Interviewer: The target is UPF0235 protein GX563_11115, from Candidatus Bathyarchaeota: MSIKETNSGVILSIFVKPNSAKFRIELDGDELVVYATEEPERGKVNKEIIKELTKLFHAPVDLVSGSTSKEKKLFIQGVGVQEVQRLLQK

The starting nanobody is: DVQLVESGGGLVQPGGSLRLSCAASESILGLDYLAWYRQGPGEQRELVAVIFSDGTTNYADSVKGRFTISRDNAKNMVYLLMSNLRPEDTAVYYCNRGATAPWGQGTQVTVSS

Here is the predicted structure of the unmutated complex.
């Protein structure tokens, strides 16, 4: 699934759409889509996603796979699945 | 704080192999997220591989199939086995328990062209 619990946090599996007018996150069924505003070059999108998710979850975020792919996995430290699901519903 | 000290870097030819070691100052048994990062010349630090306490691993796209991360909780060690090395793997490699933890000195890997 797009949200996996670990002993110390959560792994999010996302699909990224760059060059969007506004940063936003949609949960479409089981798929988590992140619309980023930056251009898909030189890690600009990755920096934006890490920054915005750090703000959303009030927790450290690390990109753990997919640095050059639209399909990415991020680790959100120190949060649980239920808290993540609650914050994404907004 | 757990201190992590990297070693095992060196000069290697393209196609070669190298194993990096990360020695922890305290037990890593209770640590979940343990990872290797790297920073190439003029580049930002990037995650290379991660291993969780349940043995789950994730790899950067650029190293999948070539690098293997492992942990030895009894010896308080994390390893990165690098195979089929390329010039673009040239970087300082760091072991850490998350991006917000203090960084060590790293270990230099140079893949000669």
């Amino acid at each position: 699934m797009s949200i996996k619990e670990t002993n110390s946090g959560v792994i999010l599996s996302i699909f990224v759409k760059p060059n969007s007018a506004k940063f936003r996150i949609e949960l479409d069924g089981d798929e988590l889509v992140v619309y980023a505003t930056e251009e898909p070059e030189r890690g600009k999108v990755n920096k934006e996603i890490i920054k915005e998710l750090t703000k959303l979850f009030h927790a450290p975020v690390d990109l753990v796979s997919g640095s050059t792919s639209k399909e990415k996995k991020l680790f959100i430290q120190g949060v649980g699945v239920q808290e993540v699901q609650r914050l994404l519903q907004k | 704080d757990v201190q992590l000290v990297e070693s095992g870097g060196g000069l290697v030819q393209p196609g070669g192999s190298l194993r990096l070691s990360c020695a922890a100052s305290e037990s890593i048994l209770g640590l979940d997220y343990l990872a290797w990062y790297r920073q190439g010349p003029g580049e930002q630090r990037e995650l290379v591989a991660v291993i969780f306490s349940d043995g789950t691993t994730n790899y950067a796209d650029s190293v999948k199939g070539r690098f293997t991360i492992s942990r030895d909780n009894a010896k308080n060690m994390v390893y990165l086995l690098m195979s089929n090395l390329r010039p673009e793997d040239t970087a300082v490699y760091y072991c850490n328990r998350g991006a917000t933890a203090p960084w060590g000195q790293g270990t230099q890997v140079t893949v000669s062209s």

Designer: All structures and binding outcomes here are computed predictions, not measurements.

Interviewer: Numbering each chain sequentially, the first mutation is V50A, in the binder's CDR2. Val50 rests against the target's Val64. How does alanine fare?

Designer: It is superior by the score and is carried forward. Ala50 only grazes Val64, so added contact is not the explanation. Perhaps the smaller side chain lets its neighbours settle more comfortably around that target residue.

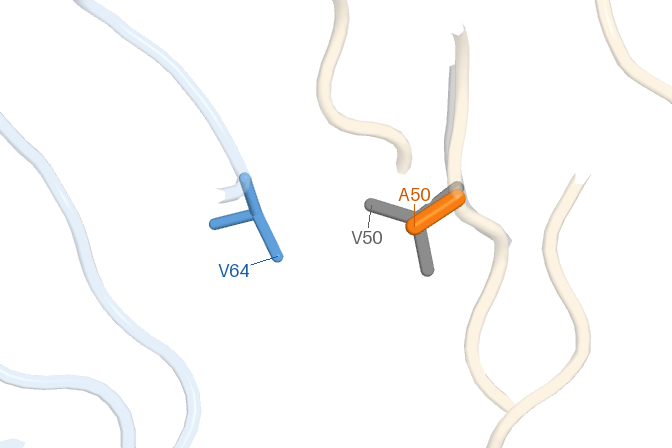
V50A beside the target's Val64, with the old side chain gray, the new one orange and the target blue. Dashes in these pictures mark polar contacts in a single prediction; only those that persist from model to model count as bonds in the text.

Interviewer: Tyr33, in CDR1, hydrogen-bonds to the target's Asp62 and lies against Asp62, Val64 and Phe75. What does Y33F do?

Designer: The two are about level by the score, so tyrosine stays. Phe33 touches the same residues without the hydrogen bond, while the backbone of the binder's Ala99 gains one to Asp62. The hydroxyl seems dispensable, or its loss is compensated.

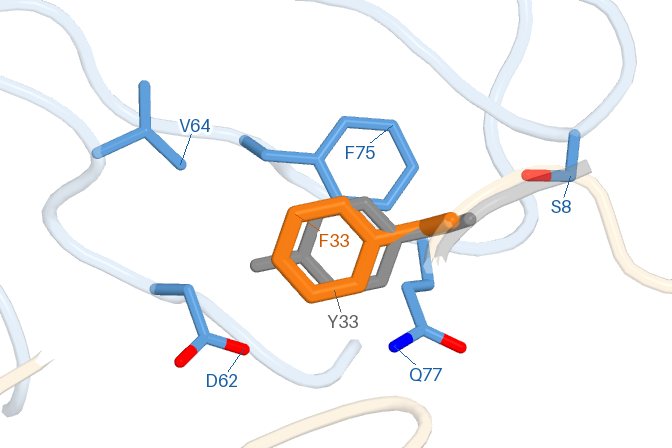
Y33F among the target's Asp62, Val64 and Phe75.

Interviewer: Phe52, in CDR2, covers the target's Thr6, Ile11 and Phe75. What about F52L?

Designer: That variant is far inferior by the score. The binder shifts, and Leu52 meets the target's Val64 instead. Some contacts appear elsewhere, but the binder's Asp32 loses hydrogen bonds to the target's Thr6 and Ser8 backbone. Leucine, though hydrophobic, probably cannot fill this patch as a broad, flat ring does.

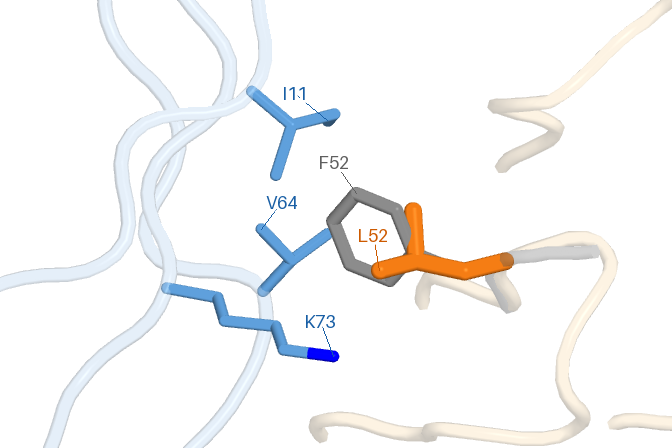
F52L near the target's Ile11, Val64 and Lys73, with the old binder laid onto the new pose.

Interviewer: Asp32, in CDR1, hydrogen-bonds to the target's Thr6 and Ser8 and nestles against Asn7 and Ser8. How does D32Y compare?

Designer: By the score it is far inferior, and no reliable binding arrangement emerges. A bulky ring probably cannot reproduce the bonds that a compact carboxylate makes with this target loop.

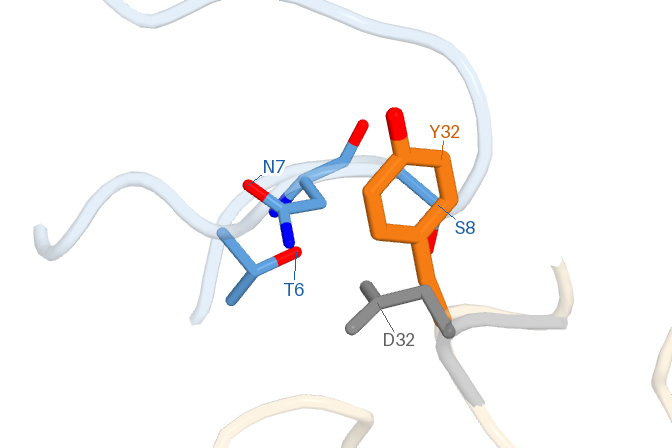
D32Y laid onto the earlier design's pose, by the target's Thr6, Asn7 and Ser8.

Interviewer: Back at the binder's Tyr33, which contacts the target's Asp62, Val64 and Phe75, what happens with Y33R?

Designer: It comes out far inferior by the score, with the binder's placement uncertain. Arginine could in principle pair with Asp62, but since phenylalanine is tolerated, an aromatic ring against Val64 and Phe75 appears to matter more.

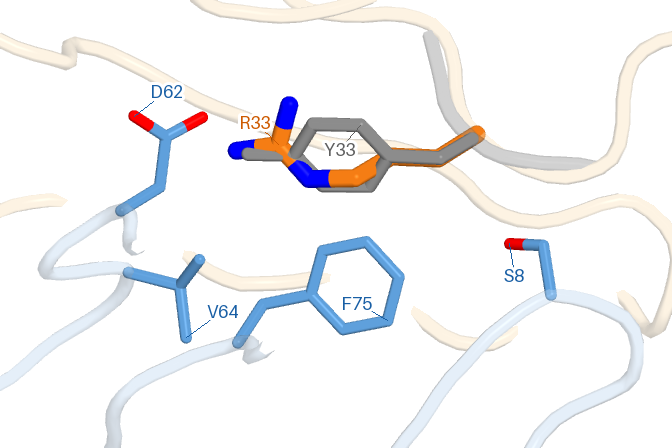
Y33R laid onto the earlier design's pose, near the target's Asp62, Val64 and Phe75.

Interviewer: D32S puts a small polar residue where the binder's aspartate bonds to the target's Thr6 and Ser8. What follows?

Designer: Serine is far inferior by the score and yields no trustworthy complex. It can hydrogen-bond, but may lack the reach and charge to hold both target hydroxyls.

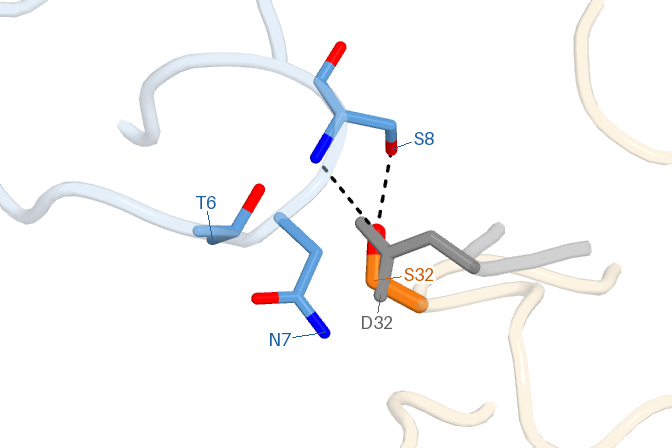
D32S beside the target's Thr6, Asn7 and Ser8.

Interviewer: And D32R, reversing the charge that faces the target's Thr6, Asn7 and Ser8?

Designer: It is also far inferior by the score, and the binder cannot be placed with confidence. Aspartate accepts hydrogen bonds, whereas arginine is a long donor, which probably suits this loop poorly.

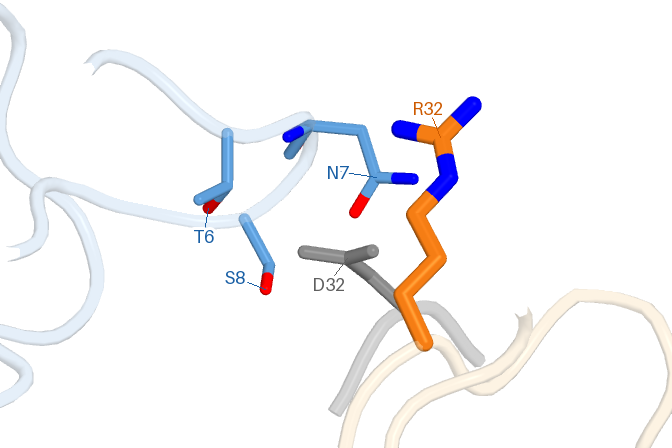
D32R facing the target's Thr6, Asn7 and Ser8.

Interviewer: D32K offers the same target loop a slimmer positive side chain in place of aspartate. How does it do?

Designer: The score rates it far inferior to the best design so far. Its docking is unresolved, but lysine presumably shares arginine's problem: extra length and no side-chain acceptor.

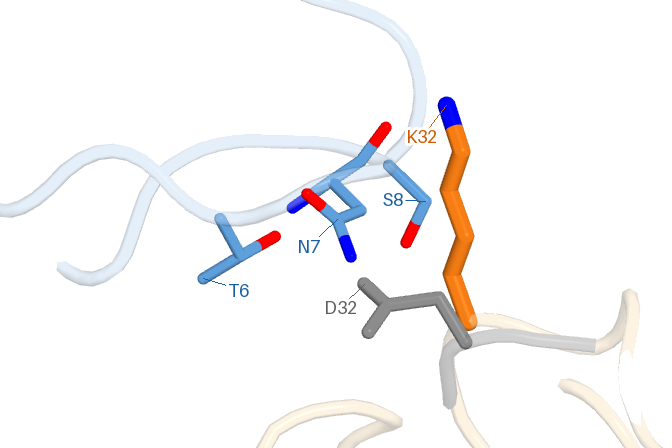
D32K laid onto the earlier design's pose, next to the target's Thr6, Asn7 and Ser8.

Interviewer: Asn58, in CDR2, leans on the target's Val64. What comes of N58V?

Designer: Valine is inferior by the score. It still touches Val64, but the binder's framework residues Gln44, Leu47 and Asp61 lose contact with the target's Lys47, Asp62 and Gly66, respectively. The branched side chain may nudge the framework away.

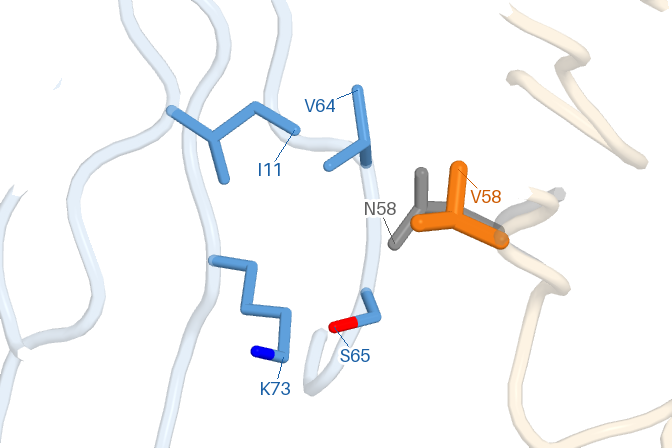
N58V near the target's Ile11, Val64, Ser65 and Lys73.

Interviewer: What if that asparagine on the target's Val64 becomes glutamate, N58E?

Designer: This is superior by the score and joins V50A in the best design so far. Glu58 keeps the Val64 contact and also reaches the target's Lys73, forming a salt bridge. That charge pairing is the likely gain.

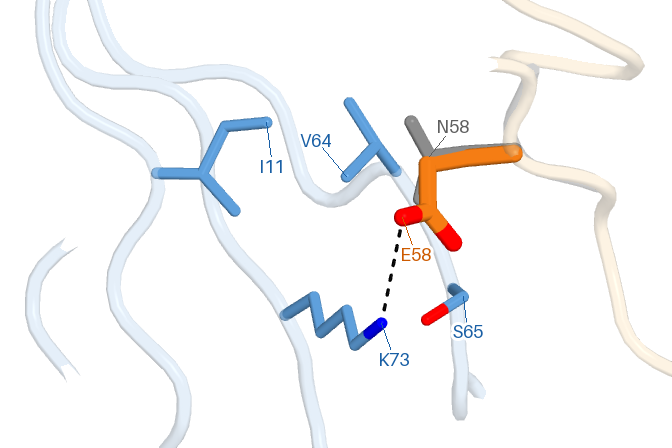
N58E with the target's Ile11, Val64, Ser65 and Lys73.

Interviewer: The binder's Asp32 now bonds to the target's Asn7 backbone as well as to Thr6 and Ser8. What does D32H give?

Designer: A variant far inferior by the score, with no dependable binding geometry. Histidine can accept a hydrogen bond, but its ring probably cannot gather several donors as a carboxylate can.

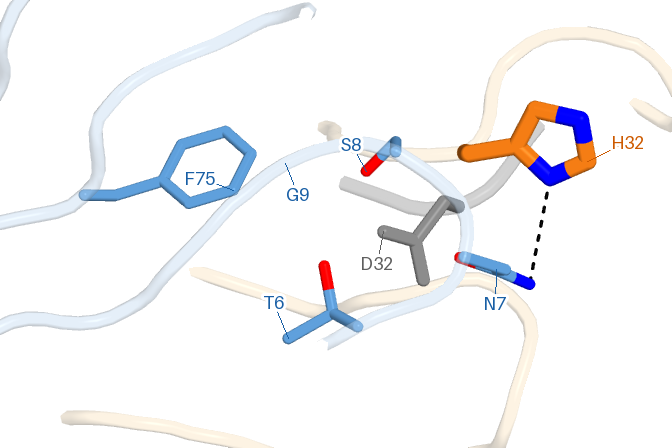
D32H by the target's Thr6, Asn7, Ser8 and Gly9.

Interviewer: The binder's Glu58 touches the target's Val64 and pairs with Lys73. How about E58S?

Designer: By the score, serine is inferior. Ser58 stays against Val64 and hydrogen-bonds to its backbone, but the salt bridge goes. So do hydrogen bonds from the binder's Thr56 to the target's Lys4, and from the binder's Asp61 to the target's Gly66 backbone. The new bond apparently cannot repay those losses.

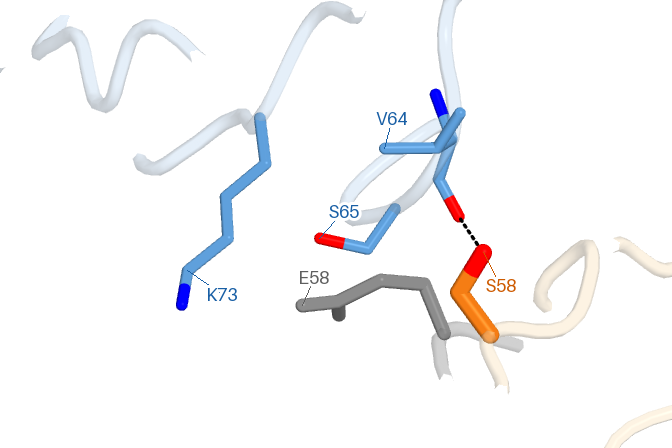
E58S alongside the target's Val64, Ser65 and Lys73.

Interviewer: With Glu58 in the binder, how does D32S fare, again replacing the aspartate bonded to the target's Thr6, Asn7 and Ser8?

Designer: It remains far inferior by the score, without a credible docked structure. The salt bridge elsewhere seems unable to substitute for aspartate's hold on this loop.

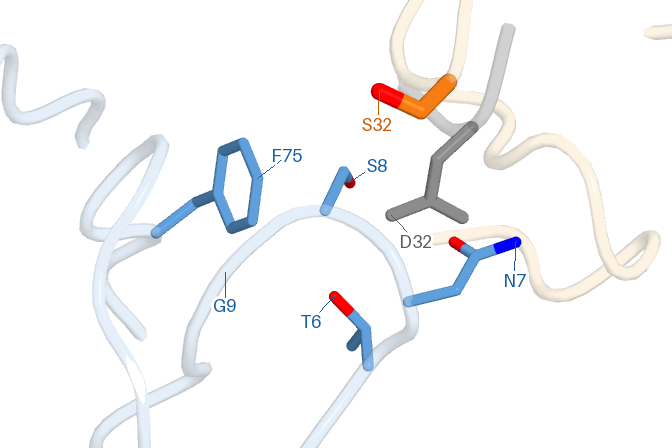
D32S near the target's Thr6, Asn7, Ser8 and Gly9.

Interviewer: In CDR3, Thr100 sits against the target's Pro60. What is the effect of T100F?

Designer: The score is essentially unchanged, and threonine is kept. Phe100 also touches Pro60, while the binder's Leu47 and Asp61 lose contacts with the target's Asp62 and Gly66, respectively. Any benefit from a ring against proline may be offset by those losses.

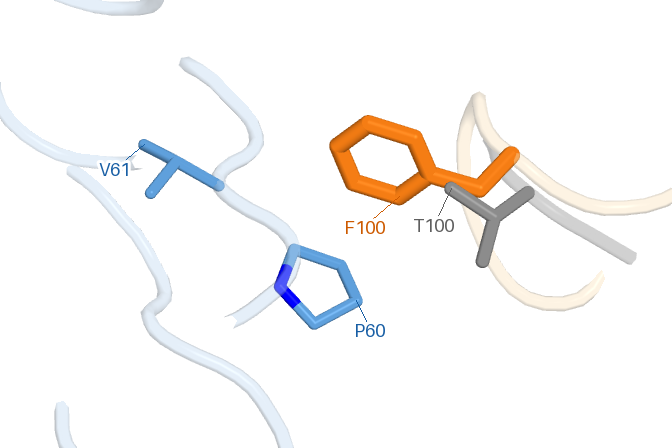
T100F beside the target's Pro60 and Val61.

Interviewer: Asp54, in CDR2, forms a salt bridge with the target's Lys4. Where does D54W land?

Designer: It is far inferior by the score, and how it would dock is unclear. Tryptophan both removes the charge and adds considerable bulk, and either could be responsible.

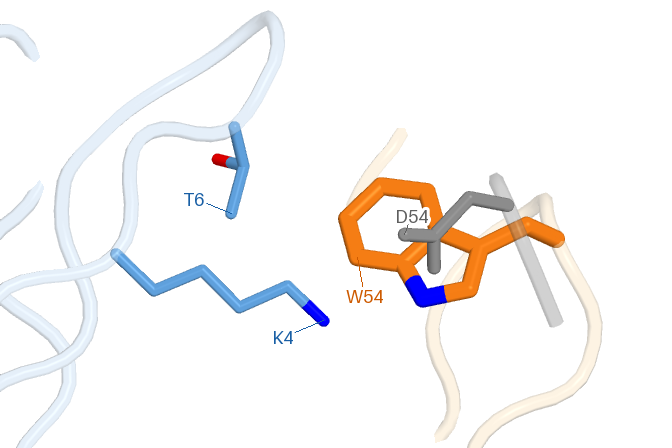
D54W near the target's Lys4 and Thr6.

Interviewer: E58Q keeps the shape of the binder's glutamate, which meets the target's Val64 and Lys73, but removes its charge. What results?

Designer: Glutamine proves inferior by the score. Gln58 retains the Val64 contact but no longer engages Lys73. This suggests that glutamate's advantage depends on its charge, and that length alone is insufficient.

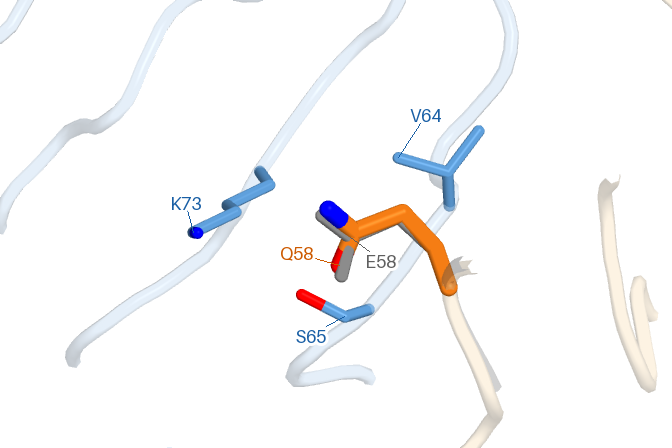
E58Q next to the target's Val64, Ser65 and Lys73.

Interviewer: Ala99, in CDR3, only brushes the target's Asp62. What about A99P?

Designer: Proline is superior by the score and is kept. Pro99 fits against the target's Pro60 and Asp62. Its ring probably helps by adding contact surface, and it may also stiffen CDR3 in a suitable shape.

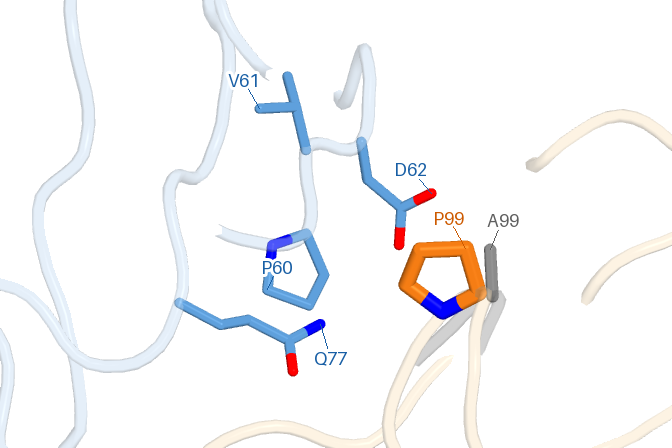
A99P with the target's Pro60, Val61, Asp62 and Gln77.

Interviewer: Which design is best overall?

Designer: The one combining V50A, N58E and A99P. It is far superior to the start by the score, and its interface is predicted with confidence: DVQLVESGGGLVQPGGSLRLSCAASESILGLDYLAWYRQGPGEQRELVAAIFSDGTTEYADSVKGRFTISRDNAKNMVYLLMSNLRPEDTAVYYCNRGPTAPWGQGTQVTVSS

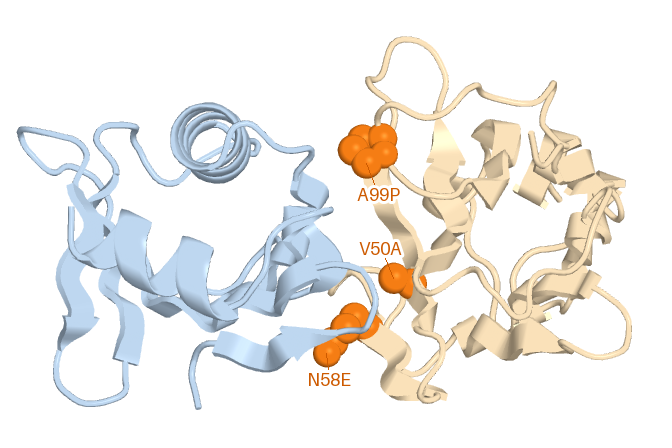
The final complex, with the target pale blue, the binder pale orange and the side chains changed by V50A, N58E and A99P as orange spheres.

Interviewer: So what does this target want from a binder?

Designer: The predictions favor aromatic rings on its hydrophobic strand residues, with well-placed acidic side chains around them. The binder's Phe52 covers the target's Ile11 and Phe75, while tyrosine or phenylalanine at binder position 33 covers the target's Val64 and Phe75. The binder's Asp32 holds the target's Thr6, Asn7 and Ser8, and no replacement tried comes close. The binder's Asp54 and Glu58 pair with the target's Lys4 and Lys73, respectively.

Elsewhere in the binder, the predictions favor a small alanine at 50 and proline at 99, and accept either threonine or phenylalanine at 100. They argue against replacing Asp32, and against arginine at 33, leucine at 52, tryptophan at 54 and the neutral side chains tried at 58.